The target is a 4Fe-4S ferredoxin-type domain-containing protein from an unclassified Lactobacillus, possibly one domain of a longer chain. Its binding site is made up of loops and adjoining stretches of helix and strand. The binder is a 120-residue nanobody, with residues numbered sequentially along each chain. All structures and effects described here were computed, and none was measured.

Target sequence: MKLLLDSKRCIACGLCLREHPELFDLDDRGIAHFKKNLTSDSSVEIDSKKAKDLRSTITNCPGKAFRIDR

Starting nanobody: EVQLVESGGGLVQAGGSLRLSCAASGFTGPPLSMTWYRQAPGKEREWVAAIKRDGTTYYADSVKGRFTISRDNSKNTVYLQMNSLKPEDTAVYYCNVLVKPAKGIYETYWGQGTQVTVSS

Initially, the nanobody's CDR3 lay against target Cys13, Gly14 and Leu26, CDR1 and CDR2 met target Ala12 and Ile11, and the framework covered target Leu15 and Pro62. Below, substituted residues belong to the binder and their contact partners to the target. Each variant was built on the current lead and compared with it.

## Round 1

Leu32Phe/Leu98Ile/Tyr106Phe altered CDR1 and CDR3. Leu32 had grazed Asp28, Arg29 and Gly30, Leu98 had packed against Cys13, Gly14 and Leu26, and Tyr106 had rested on Leu26 while hydrogen bonding to the Asp28 backbone. The predicted hold on the target was looser. The variant could not be placed reliably; losing the tyrosine hydroxyl may have contributed.

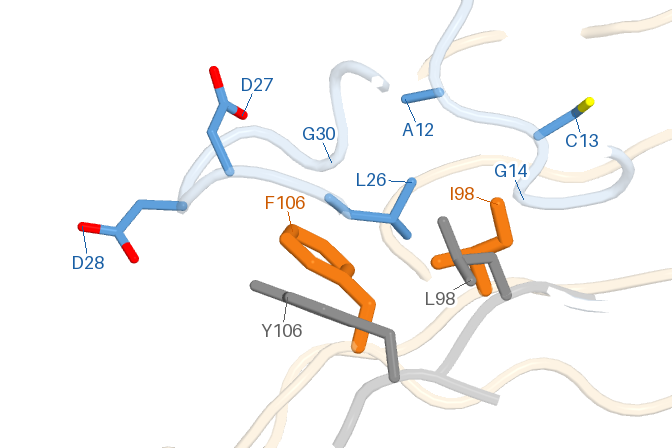
Tyr106Phe and Leu98Ile near target Cys13, Gly14, Leu26 and Asp28, with old side chains gray, new ones orange and target residues blue. Only one of the repeated predictions is pictured each time, with dashes for its possible hydrogen bonds; only those that persist from model to model count as bonds in the text.

## Round 2

Ser33Asp/Tyr106Ile replaced two backbone hydrogen-bond partners, CDR1 Ser33 at Ala12 and Tyr106 at Asp28. For this variant, the modelled interface bound worse. No dependable arrangement emerged, perhaps because aspartate is a poor hydrogen-bond donor or because isoleucine lacks tyrosine's reach.

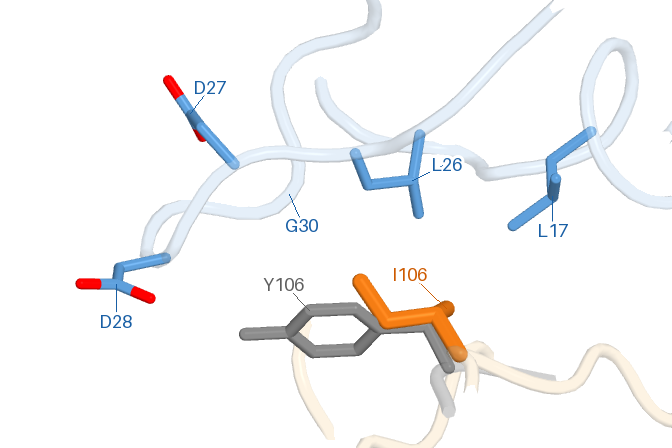
Tyr106Ile, overlaid on the earlier design's pose, near target Leu26 and Asp28.

## Round 3

Lys52Tyr/Asp54Glu changed CDR2, where Lys52 had brushed Ile11, Ala12 and Ile31, and Asp54 had no lasting partner. Introducing the pair kept predicted affinity about level, and the lead was retained. Tyr52 packed against Ile11 and Ala12 and hydrogen bonded to the backbone from Cys10 to Ala12, while Glu54 remained free. The added contacts brought no evident benefit.

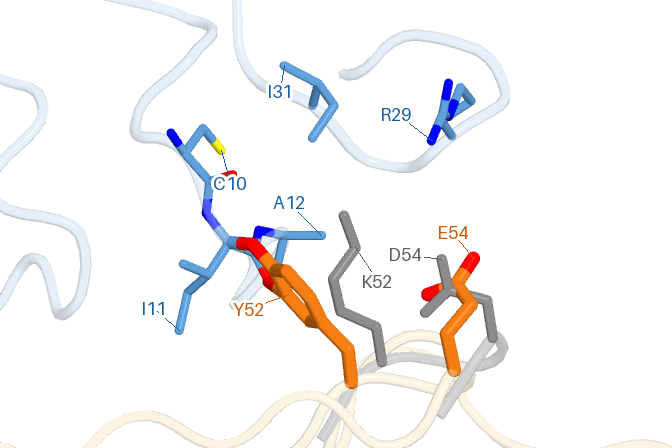
Lys52Tyr and Asp54Glu with target Cys10, Ile11 and Ala12.

## Round 4

Ala50Tyr/Asp54Thr/Asn96Val involved marginal positions: CDR2 Ala50 had skimmed Ile11, Asp54 was unengaged, and CDR3 Asn96 had skimmed Cys13. The computed effect was a looser hold. The binding mode became uncertain, possibly because tyrosine crowded the space beside Ile11.

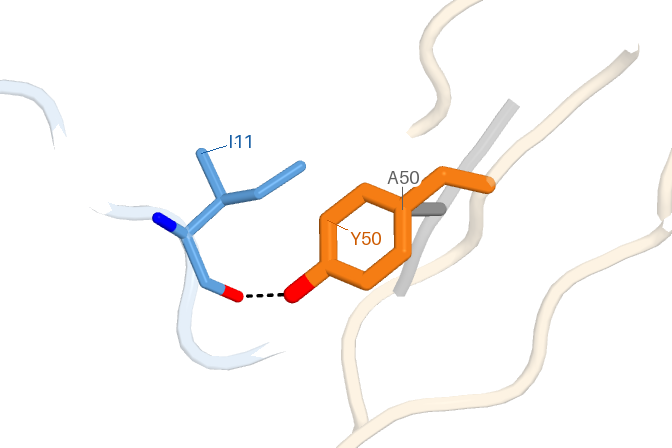
Ala50Tyr beside target Ile11.

## Round 5

Tyr106Trp enlarged the CDR3 ring that had contacted Leu26 and the Asp28 backbone. The interface was predicted to bind better, making this variant the lead. Trp106 spread over Leu26, Asp28, Arg29 and Gly30 and hydrogen bonded to the Asp27 backbone, while binder Lys100 gained a salt bridge with Asp28. The indole probably suited this turn by offering a broader face while retaining a donor.

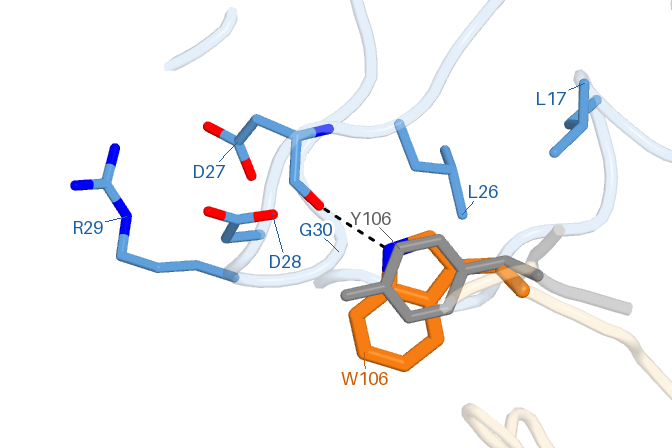
Tyr106Trp with target Leu26, Asp27, Asp28, Arg29 and Gly30.

## Round 6

Leu98Asn/Thr108Asp made CDR3 more polar. Leu98 had covered Ala12, Cys13, Gly14 and Leu26, and Thr108 had lain against Gly14. Introducing both sharply lowered predicted affinity. No credible complex was obtained, and the two effects could not be separated in this round.

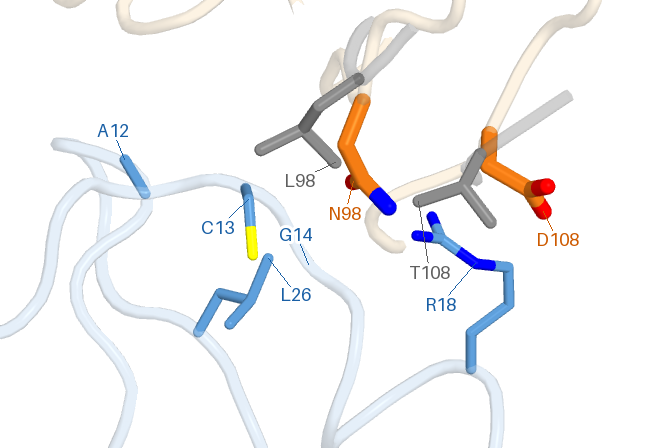
Leu98Asn and Thr108Asp near target Cys13, Gly14, Arg18 and Leu26.

## Round 7

Leu32Phe/Tyr58Val exchanged Leu32, now against Ala12, and CDR2 Tyr58, against Ile11. The modelled hold loosened. Phe32 contacted Arg29 instead of Ala12, while Val58 still reached Ile11, joined by binder Ala50. Either the shift away from Ala12 or the smaller surface at position 58 may have been costly.

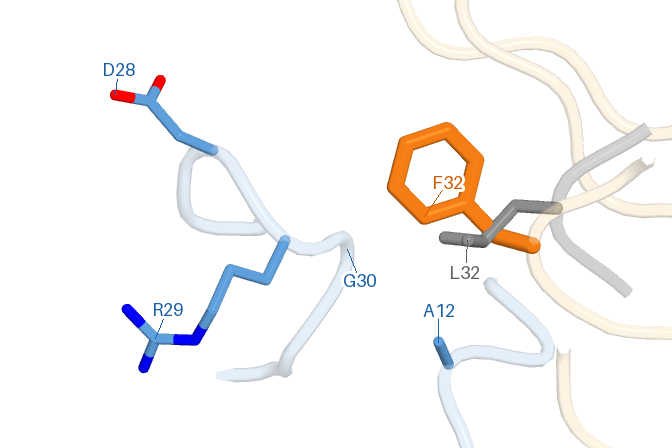
Leu32Phe near target Ala12 and Arg29.

## Round 8

Ser33Val/Ala50Asp/Trp106Tyr affected the serine bonded to Ala12, the alanine near Ile11 and the tryptophan spanning Leu26 to Gly30. This variant was predicted to bind far worse, and its position on the target was unresolved. Besides giving up the indole, it may have suffered from branching or charge beside the nonpolar Ile11 and Ala12.

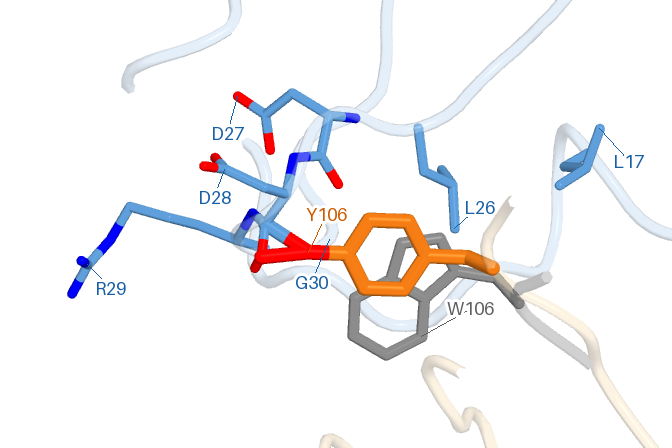
Trp106Tyr near target Leu26, Asp28, Arg29 and Gly30.

## Round 9

Leu32Pro/Lys52Arg/Thr108Gln replaced residues that had packed against Ala12, Ile11 and Gly14, respectively. Introducing them lowered computed affinity. All three contacts persisted and Gln108 added a hydrogen bond to the Cys13 backbone, but framework Arg45 lost a backbone hydrogen bond with target Asn60. That loss may reflect a less favorable seating of the nanobody.

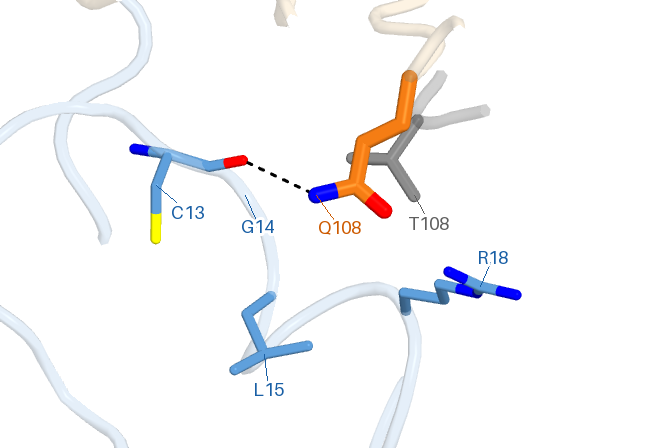
Thr108Gln with target Cys13, Gly14 and Arg18.

## Round 10

Thr108Asp alone placed a charge where threonine had touched Gly14. The predicted hold became much looser, with no trustworthy binding geometry. In this lead, the carboxylate may have been pressed against the glycine without adequate compensation, which could also account for round 6.

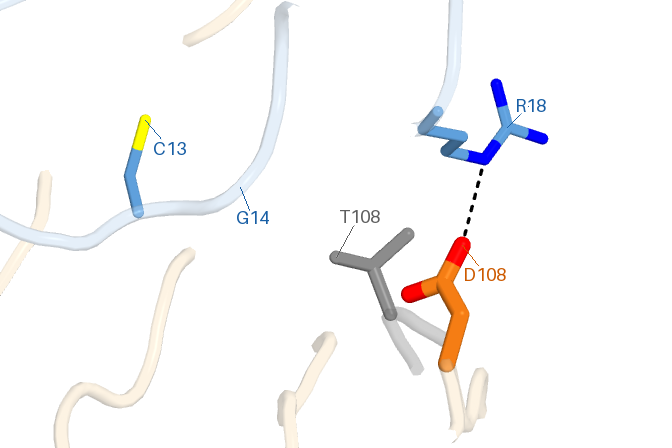
Thr108Asp near target Cys13, Gly14 and Arg18.

## Round 11

Leu32Pro/Thr57Pro put prolines at the Ala12 contact and at a CDR2 position with no steady partner. The modelled interface bound better, and the variant became the lead. Pro32 kept Ala12 and Pro57 stayed clear of the target. Binder Ser33 gained packing and a backbone hydrogen bond with Ile11, and binder Ala50 reached Pro62. Loop stiffening may have helped, although Leu32Pro had also been part of the weaker round 9 variant.

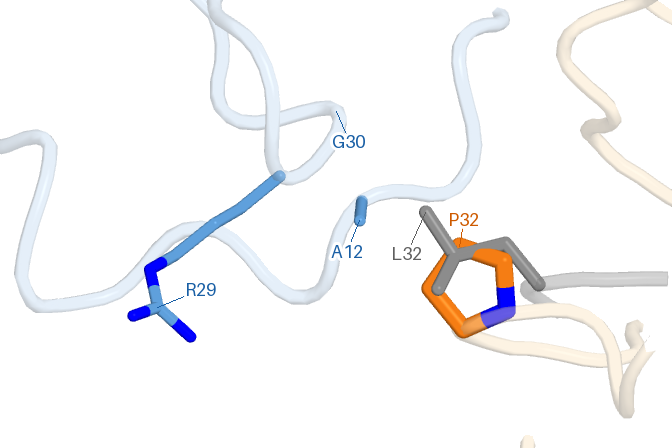
Leu32Pro near target Ala12, Arg29 and Gly30.

## Round 12

Pro32Phe/Ser33Arg/Tyr58Trp enlarged three residues around one target loop: Pro32 had touched Ala12, Ser33 had bonded to the Ile11 and Ala12 backbone, and Tyr58 had leaned on Ile11. Introducing them greatly reduced predicted affinity. The complex was poorly defined, suggesting too much bulk around this loop.

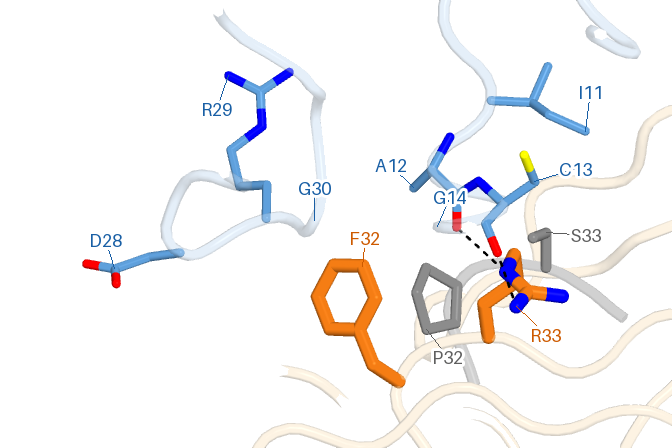
Ser33Arg and Pro32Phe near target Ile11, Ala12 and Arg29.

## Round 13

Ser33Ala/Leu98Asn removed the hydroxyl beside Ile11 and Ala12, along with the leucine covering Ala12 to Gly14 and Leu26. The computed hold was neither tighter nor looser, so the lead stood. Ala33 kept only the Ile11 packing, while Asn98 packed against Cys13 and Gly14 and bonded to the Ala12 backbone, perhaps compensating for the serine. The like-charged Lys64 residues of binder and target also drew close.

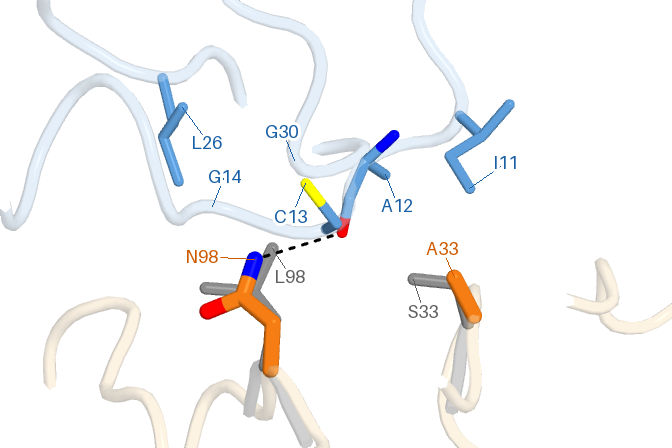
Leu98Asn and Ser33Ala with target Ile11, Ala12, Cys13 and Gly14.

## Round 14

Gly29Ser/Thr35Val/Leu98Asn combined the same leucine replacement with two in CDR1, where Gly29 had no regular contact and Thr35 had grazed Cys13. The interface was predicted to bind better, and all three were carried forward.

Ser29 stayed unengaged, Val35 lightly met Ile11, Cys13 and Pro62, and Asn98 packed only against Cys13. Binder Tyr58 gained Pro62, binder Asn96 hydrogen bonded to Arg18, and the two Lys64 residues again approached. Binder Ser33, Tyr37 and Thr108 lost their contacts with Ala12, Leu15 and Gly14, respectively. The nanobody appeared to have settled differently, with no single substitution demonstrably responsible.

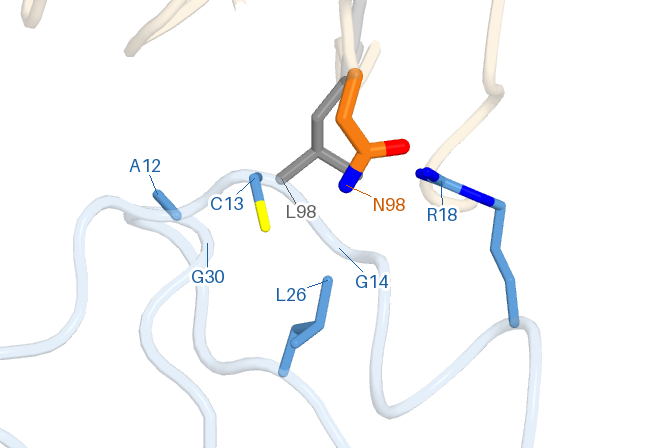
Leu98Asn near target Cys13, Gly14 and Leu26.

## Round 15

Tyr58Glu replaced the ring now lying across Ile11, Pro62 and Gly63. Introducing it lowered expected affinity substantially. Glu58 scarcely reached Pro62, and binder Ala50 lost that contact too. A charged, flexible side chain was probably a poor cover for this nonpolar patch.

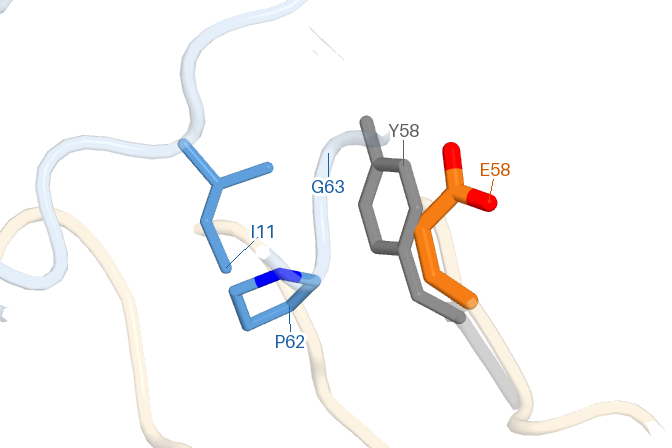
Tyr58Glu with target Ile11, Pro62 and Gly63.

## Round 16

Pro32Asn removed the proline resting on Ala12. The predicted hold was looser. Asn32 kept Ala12 and bonded to the Arg29 backbone, and binder Asn98 gained Gly14. However, binder Tyr58 lost Pro62, and binder Asn96 and Thr108 lost their hydrogen bonds to Arg18. Proline may therefore have helped to maintain the overall orientation.

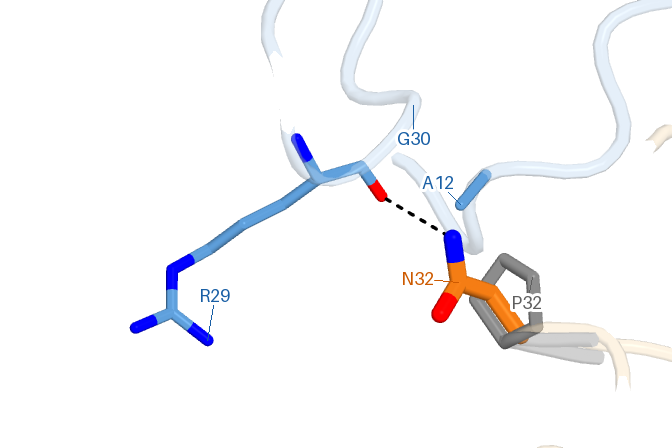
Pro32Asn with target Ala12 and Arg29.

## Round 17

Pro101Ile/Thr108Asp changed CDR3, where Pro101 had no stable partner and Thr108 now packed against Arg18 and hydrogen bonded to it. The modelled interface bound better, and the variant became the lead. Asp108 formed a salt bridge with Arg18, and Ile101 made no steady contact. Binder Asn98 regained Gly14, while Trp106 lost its bond to Asp27. Unlike in round 10, position 108 already faced the arginine rather than Gly14, which plausibly explains why aspartate now fitted, although a contribution from Ile101 cannot be excluded.

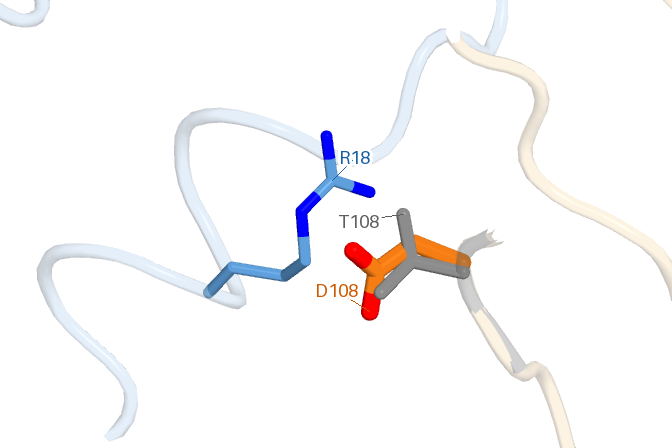
Thr108Asp beside target Arg18.

## Final design and target preferences

The round 17 variant was the best overall, with a confidently modelled interface and far stronger predicted binding than the start. It carried Gly29Ser/Leu32Pro/Thr35Val/Thr57Pro/Leu98Asn/Pro101Ile/Tyr106Trp/Thr108Asp.

Final nanobody: EVQLVESGGGLVQAGGSLRLSCAASGFTSPPPSMVWYRQAPGKEREWVAAIKRDGTPYYADSVKGRFTISRDNSKNTVYLQMNSLKPEDTAVYYCNVNVKIAKGIWEDYWGQGTQVTVSS

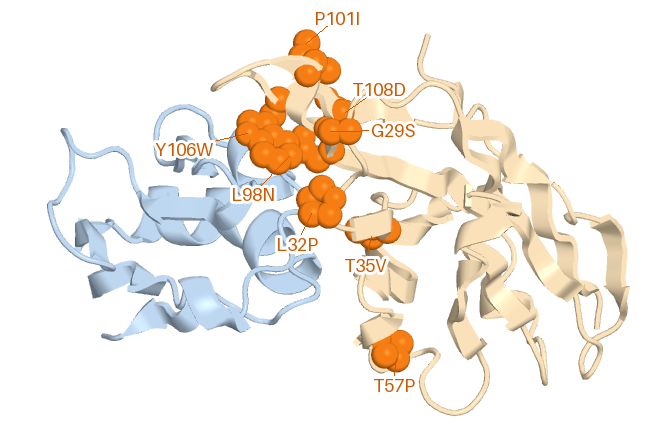
The final complex, with the target pale blue, the binder pale orange and side chains that differ from the start as orange spheres.

The predictions favored aromatic cover on two target patches: binder Trp106 over Leu26, Arg29 and Gly30, and binder Tyr58 over Ile11, Pro62 and Gly63. Near target Ile11 to Gly14 they favored compact binder residues, namely Pro32, Ser33 or alanine, Ala50, and Asn98 or leucine. Framework Trp47 supported the interface at target Asn60 and Pro62. Complementary charges completed it, with binder Lys100, Asp61 and Asp108 pairing with target Asp28, Lys64 and Arg18, respectively, and binder Asn96 also bonding to Arg18.

The predictions disfavored glutamate at binder position 58, asparagine in place of Pro32, and aspartate at 108 while that position lay against target Gly14. Bulky or charged residues at binder positions 33 and 50, and phenylalanine at 32, appeared only in weaker variants, though always alongside other substitutions.